# Substitutions in a minibinder against a pithovirus ankyrin repeat protein

A target tyrosine stands out at this site: in the starting model, it packs against the binder's second and third helices and makes hydrogen bonds through both its side chain and its backbone. It belongs to an ankyrin repeat protein from pithoviruses, paired here with an 81-residue minibinder.

Target sequence: MKINPIHFKMDLIITAIDNEDLKSIQDSKEITSYQLNLCLVYAIHRKQFDIVDYIEMKCSNLHNIWGRCALNAARDGYIDVVKYAESKGASRENLIDAAAYAAENGHFDILKYIVSQRHVDWQYYLKRAEDGGHEEIIRWCKINDTVSHYVPGWERHKDHKSMLTYG

Starting binder: MNKENMTPEEKEVQKELEKKVPIAEKILAKAKEEIKKASEEEKKKIIEEVGNILFELFEPILMYEEPLMIAIRLVMTLESF

Modelled complex:
Amino acid sequence: MKINPIHFKMDLIITAIDNEDLKSIQDSKEITSYQLNLCLVYAIHRKQFDIVDYIEMKCSNLHNIWGRCALNAARDGYIDVVKYAESKGASRENLIDAAAYAAENGHFDILKYIVSQRHVDWQYYLKRAEDGGHEEIIRWCKINDTVSHYVPGWERHKDHKSMLTYG
Amino acid sequence: MNKENMTPEEKEVQKELEKKVPIAEKILAKAKEEIKKASEEEKKKIIEEVGNILFELFEPILMYEEPLMIAIRLVMTLESF
């Protein structure tokens, strides 16, 4: 090969990902920013998280795609990918919207996971579950919405809102 | 993909894709002309800059498989210049 030695070709990186060959990627030199970014997304699609971890470590300037990753994984029902995106820095706002996609698409486990750790607007998730026609999730959202508006008799005049869940 | 069975989300992604591909093809055509005039050092800089521009153009829809594969093929074309 008589070409300039600095540029590594995109097709070689894609081939290495297709073959689950982390070592070939580790041995690569001078991978450019666009190559790393595209290959990061490609590796996420292939769920090759050891390769994803490596590519992310190589690039301090990568665009933060973890919010979009969480959204798509929640839509598609991959709770392990949702948890991974959360650990990598998907924002609170991204995860709120991911839970809405989970509600709309019937992924009750993902919805429960995300909302268990947060104050939530139950009407938002209720509307999304209704849009998807998922009756178990609809009933669950209605119950939690009702509980969230419960005010003990001694506090009713203060218009307090609460995220209480009877356990 | 059968267009008659596409969800509203898939239809929106398809609209974005149909808009972005012609823009990317014009960018590639300009890059090809500039590379013909360029030294080998300039060629590498042009490829890197244009590749980043193509990534940014598709970034909002890259989490969908078809746009991702199209973006990858476009940068492979760029790298072939």
């Amino acid at each position: 090969m008589k070409i300039n030695p600095i540029h590594f070709k995109m097709d070689l990186i894609i081939t290495a990902i297709d073959n689950e060959d982390l070592k070939s990627i580790q041995d690569s030199k001078e991978i450019t920013s666009y190559q790393l970014n595209l290959c990061l997304v490609y590796a996420i699609h292939r769920k090759q998280f050891d390769i994803v971890d490596y590519i992310e470590m190589k690039c301090s300037n990568l665009h933060n795609i973890w919010g979009r990753c969480a959204l798509n994984a929640a839509r598609d029902g991959y709770i392990d990918v949702v948890k991974y995106a959360e650990s990598k820095g998907a924002s609170r706002e991204n995860l709120i919207d991911a839970a809405a996609y989970a509600a709309e698409n019937g992924h009750f486990d993902i919805l429960k996971y995300i909302v268990s750790q947060r104050h939530v607007d139950w009407q938002y998730y209720l509307k999304r579950a209704e849009d998807g026609g998922h009756e178990e999730i609809i009933r669950w959202c209605k119950i939690n919405d009702t509980v969230s508006h419960y005010v003990p008799g001694w506090e009713r005049h203060k218009d307090h809102k609460s995220m209480l869940t009877y356990g | 993909m059968n267009k008659e069975n596409m969800t509203p989300e898939e239809k929106e992604v398809q609209k974005e894709l149909e808009k972005k591909v012609p823009i990317a093809e014009k960018i590639l055509a300009k890059a090809k002309e500039e590379i013909k005039k360029a030294s080998e050092e300039e060629k590498k800089k042009i490829i890197e800059e244009v590749g980043n521009i193509l990534f940014e153009l598709f970034e909002p829809i890259l989490m969908y498989e078809e746009p991702l594969m199209i973006a990858i093929r476009l940068v492979m074309t760029l790298e072939s210049f």

All structures and changes in binding are computed predictions, with no measurement to confirm them. Each substitution is made in the binder and compared with the running best, initially the starting design.

## Lys44Ala

Lys44Ala ranks about level with the start. Neither side chain holds a steady target contact from this helix 2 position. A backbone hydrogen bond from binder Leu62 to target His45 disappears without evident cost.

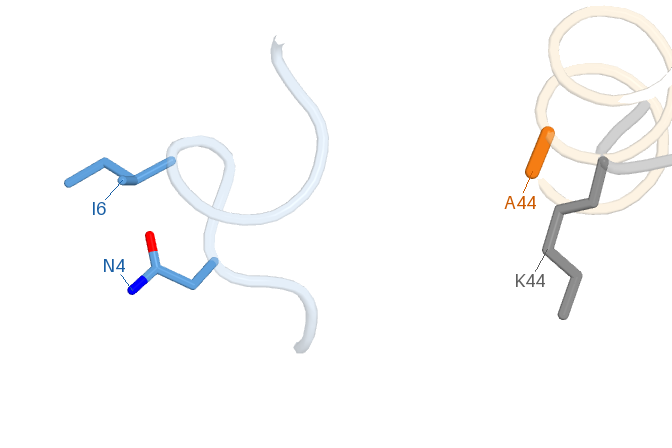
Lys44Ala near target Asn4 and Ile6, with the old side chain gray, the new one orange and target residues blue. Dashes in these pictures mark polar contacts in a single prediction; the text counts only contacts that most of the models share.

## Glu65Ser

The ranking holds steady with Glu65Ser, in helix 3. Glutamate and serine both merely graze target His45, so the charge seems dispensable.

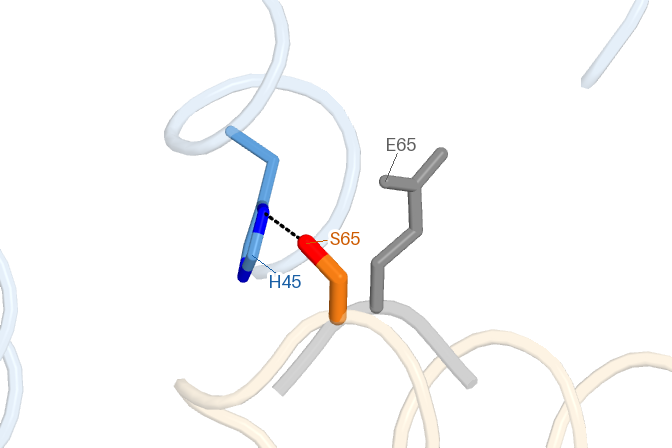
Glu65Ser beside target His45.

## Ala29Lys

Ala29Lys leaves predicted binding essentially unchanged. This helix 1 position lies away from the target, and even the longer lysine finds no partner there.

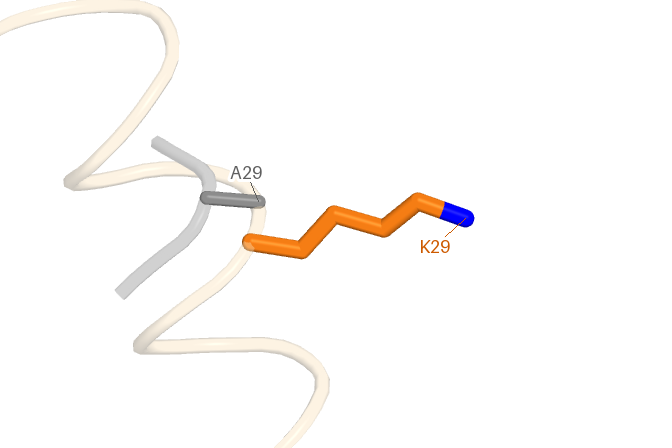
Ala29Lys, with no target residue close enough to draw.

## Glu56Tyr

With Glu56Tyr, the design ranks much as before. The helix 2 glutamate has no lasting target contact, and tyrosine only brushes target Asn37, probably burying too little surface to matter.

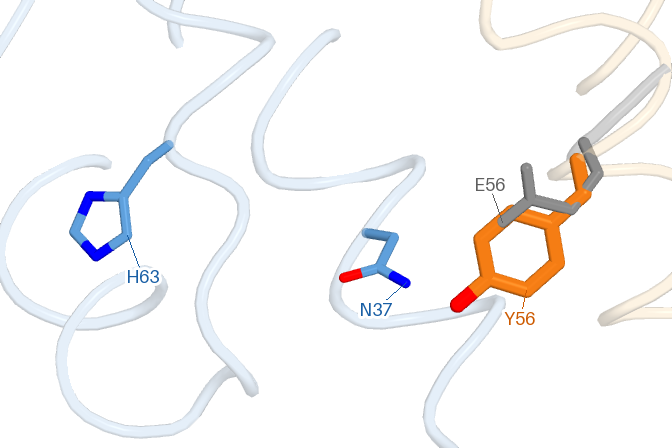
Glu56Tyr with target Asn37 and His63.

## Glu79Leu

Glu79Leu is predicted to impair binding severely. From helix 3, the glutamate hydrogen-bonds to target Tyr34, Gln35 and the backbone of Met10, while packing against target Lys9, Met10 and Tyr34. Leucine's side chain cannot accept hydrogen bonds, which plausibly removes an anchor. The variant cannot be placed reliably on the target, so its own contacts are unknown.

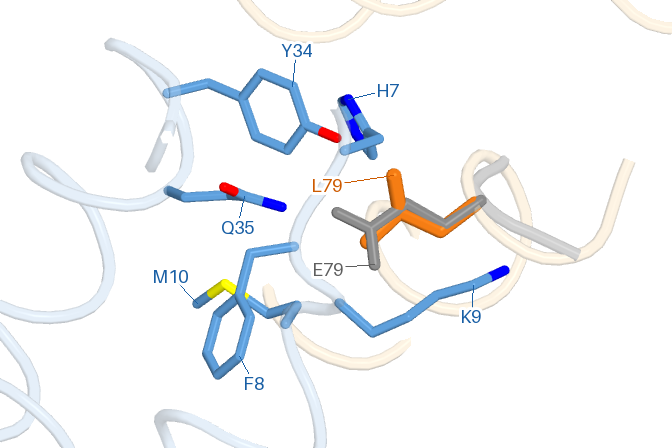
Glu79Leu laid onto the earlier design's pose, with target His7, Phe8, Lys9, Met10, Tyr34 and Gln35.

## Ala71Met

Ala71Met makes no appreciable difference to the ranking. Methionine reaches from helix 3 to pack against target Leu38, which alanine hardly meets. However, binder Met69 loses contact with target Tyr42, perhaps offsetting the gain.

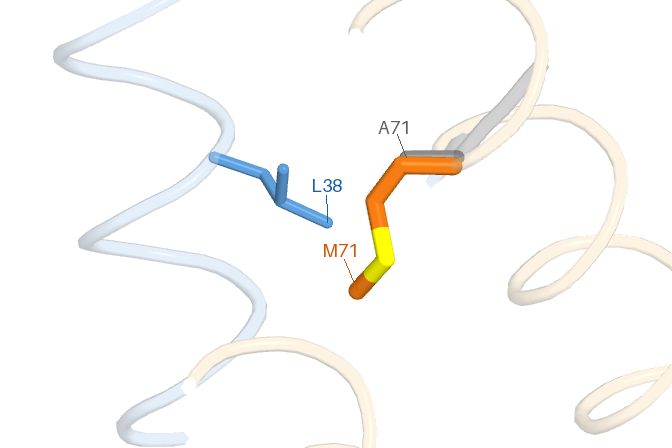
Ala71Met beside target Leu38.

## Lys44Leu

Predicted binding stays about the same with Lys44Leu. Leucine gains packing against target His7, while binder Tyr64 stops packing against target Arg75. A new contact need not be a net gain, and the starting design remains the running best.

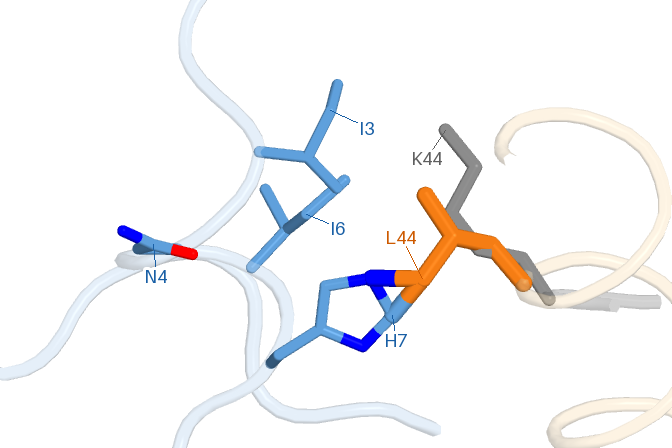
Lys44Leu with target Ile3, Asn4, Ile6 and His7.

## Phe55Leu

The modelled interface improves with Phe55Leu, and this design becomes the running best. Phenylalanine in helix 2 rests against target Asn37 and Leu38. Leucine keeps both and adds target Tyr34, against which binder Asn52 now also packs.

The smaller, branched side chain may settle more easily into this patch in the present background. Other contacts shift too, including the loss of binder Ile47's packing against target Tyr34, so that explanation is tentative.

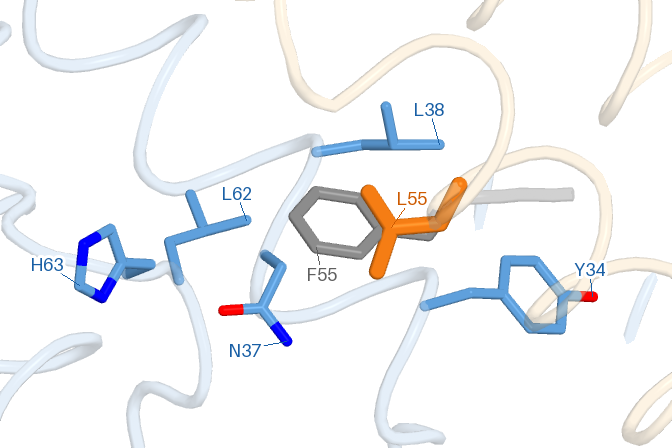
Phe55Leu with target Tyr34, Asn37, Leu38, Leu62 and His63.

## Leu68Ala

Leu68Ala ranks far lower than the running best. The helix 3 leucine nestles against target Val41, Tyr42 and His45, whereas the alanine variant yields no trustworthy arrangement of the complex. A lone methyl group probably leaves this largely hydrophobic patch unfilled.

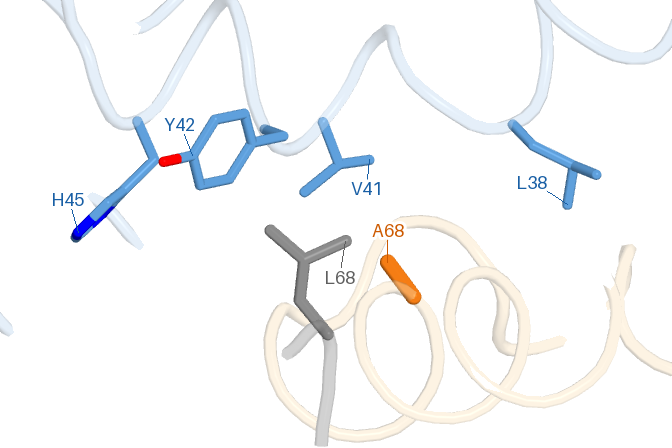
Leu68Ala with target Leu38, Val41, Tyr42 and His45.

## Glu34Lys

Reversing a helix 1 charge with Glu34Lys has little effect on predicted binding. Neither residue engages the target, consistent with a position outside the interface.

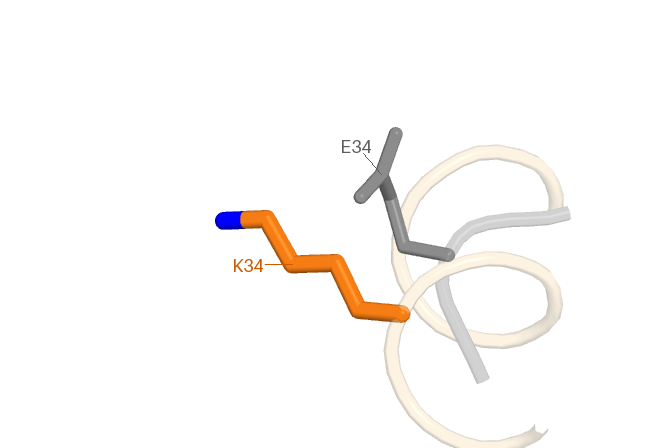
Glu34Lys, with no target residue near enough to show.

## Glu10Lys

Glu10Lys ranks alongside the running best. The helix 1 glutamate has no steady target partner, and lysine brings a positive charge near target Arg75. Any repulsion appears tolerable, perhaps because both side chains are flexible.

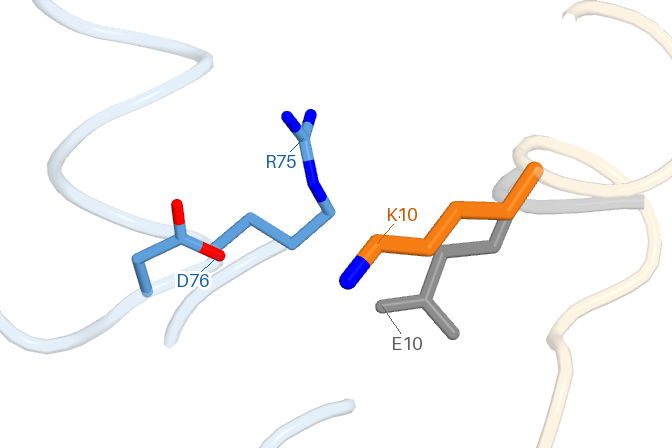
Glu10Lys near target Arg75 and Asp76.

## Lys44Ala, revisited

On the Leu55 background, Lys44Ala again leaves the ranking about where it was. This time it removes a modelled salt bridge to target Glu30. That pair apparently contributes little, as is common for salt bridges exposed to water.

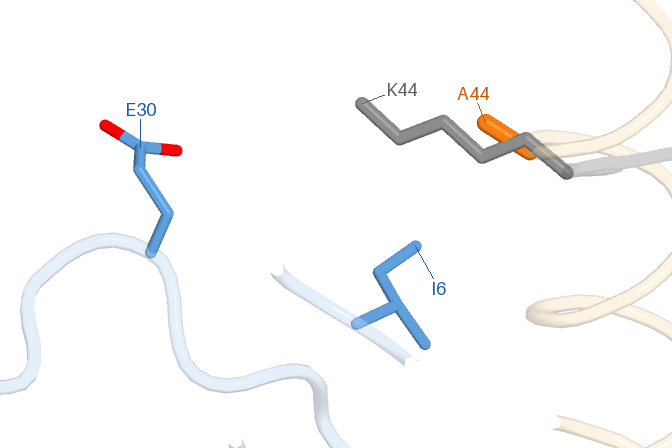
Lys44Ala with target Ile6 and Glu30.

## Tyr64Asp

Tyr64Asp is predicted to improve binding and joins Leu55 in the running best. In the loop between helices 2 and 3, tyrosine packs against target Arg75 and hydrogen-bonds to it. Aspartate instead forms a salt bridge with that arginine and a hydrogen bond to target Asn72.

A compact carboxylate seems to suit this polar pair better than an aromatic ring. The gain comes despite binder Glu10 now lying near the like-charged target Asp76.

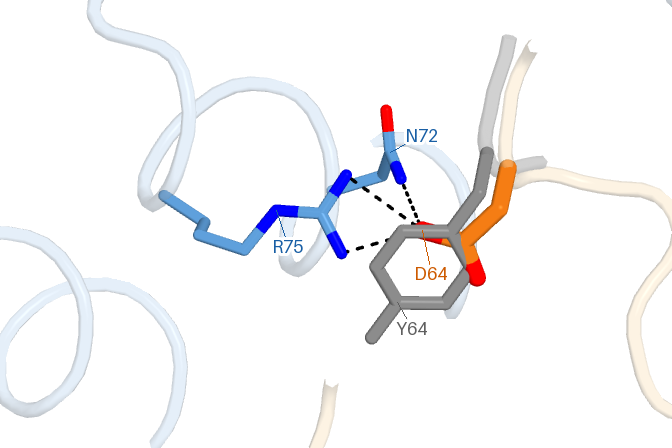
Tyr64Asp with target Asn72 and Arg75.

## Leu55Phe

Restoring phenylalanine with Leu55Phe gives roughly the same ranking, so leucine stays. The ring retains target Asn37 and Leu38 but trades target Tyr34 for target Leu62. Meanwhile, the binder's own Leu62 loses packing against target Val41 and Leu62. Leucine's earlier advantage is not evident with Asp64 present, and the contacts do not explain why.

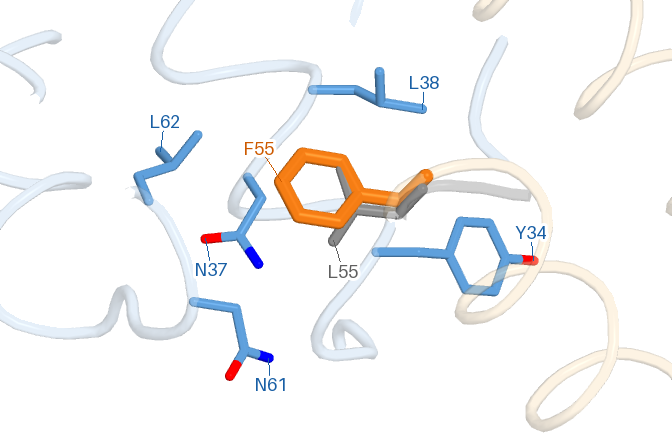
Leu55Phe with target Tyr34, Asn37, Leu38, Asn61 and Leu62.

## Glu59Leu

With Glu59Leu, the modelled interface deteriorates. The helix 2 glutamate forms a salt bridge with target Arg68, hydrogen-bonds to the backbone of target His63 and packs against target Leu62. Leucine retains only a hydrogen bond from its own backbone to Arg68. The missing carboxylate is the likely cause, as a hydrocarbon side chain can replace neither polar interaction.

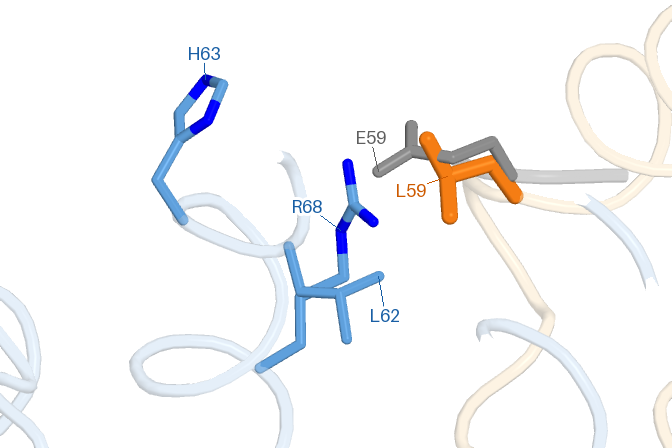
Glu59Leu with target Leu62, His63 and Arg68.

## Met63Tyr

Met63Tyr ranks lower than the running best. The loop methionine lies against target Val41, Arg68, Cys69 and Asn72. Tyrosine preserves the backbone hydrogen bonds to target His45 and Asn72, but packs against target Ile65 in place of Asn72. Binder Glu59 and Leu62 also both lose their packing against target Leu62, suggesting that the rigid ring disturbs a fit that flexible methionine allows.

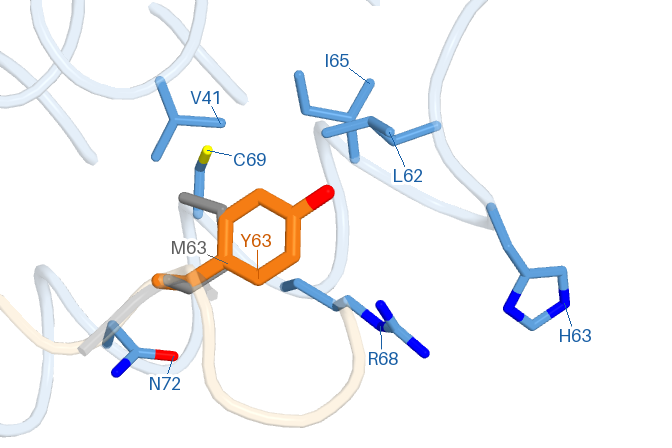
Met63Tyr with target Val41, Leu62, His63, Ile65, Arg68, Cys69 and Asn72.

## Met69Phe

Met69Phe is predicted to leave binding much the same and is not kept. Either helix 3 side chain packs against target Tyr42, and the ring picks up no further partner.

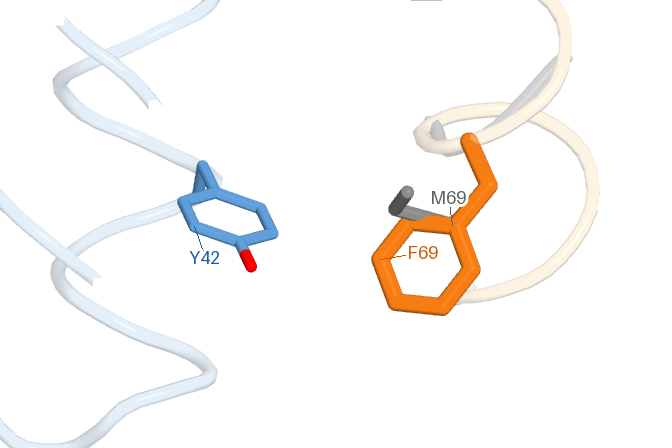
Met69Phe beside target Tyr42.

## The resulting design

The best design overall carries Phe55Leu and Tyr64Asp. It ranks higher than the start, and its interface is predicted with confidence.

Final binder: MNKENMTPEEKEVQKELEKKVPIAEKILAKAKEEIKKASEEEKKKIIEEVGNILLELFEPILMDEEPLMIAIRLVMTLESF

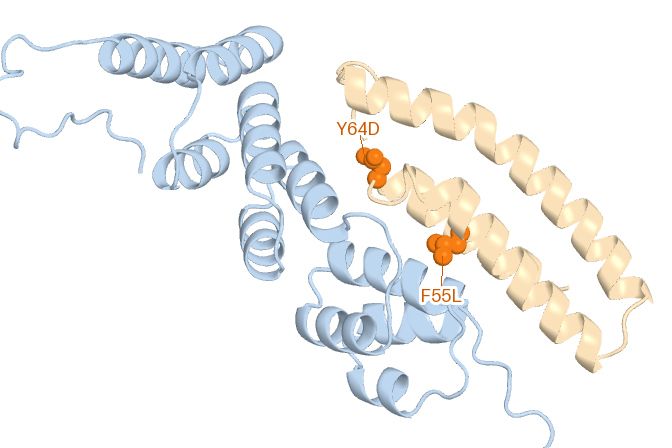
The whole final complex, with the target pale blue, the binder pale orange and the Phe55Leu and Tyr64Asp side chains as orange spheres.

## What this target wants from a binder

The predictions favor a hydrophobic center on helix 3, with binder Leu68 covering target Val41, Tyr42 and His45. Binder Ile72, Val75 and Met76 extend that face toward target Met10 and Ile14, though no substitution tests them. Nearby, the models prefer methionine to tyrosine at binder position 63, while leucine at 55 matches or beats phenylalanine, depending on the background.

Around this center, they favor carboxylates with specific partners: binder Glu79 at target Tyr34, Gln35 and the Met10 backbone, binder Glu59 at target Arg68, and binder Asp64 at target Asn72 and Arg75.

The substitutions tried at binder positions 10, 29, 34, 44, 56, 65, 69 and 71 make little predicted difference. The changes to avoid, according to the models, are leucine at 59, tyrosine at 63 and, above all, shrinking Leu68 to alanine or replacing Glu79 with a nonpolar side chain such as leucine.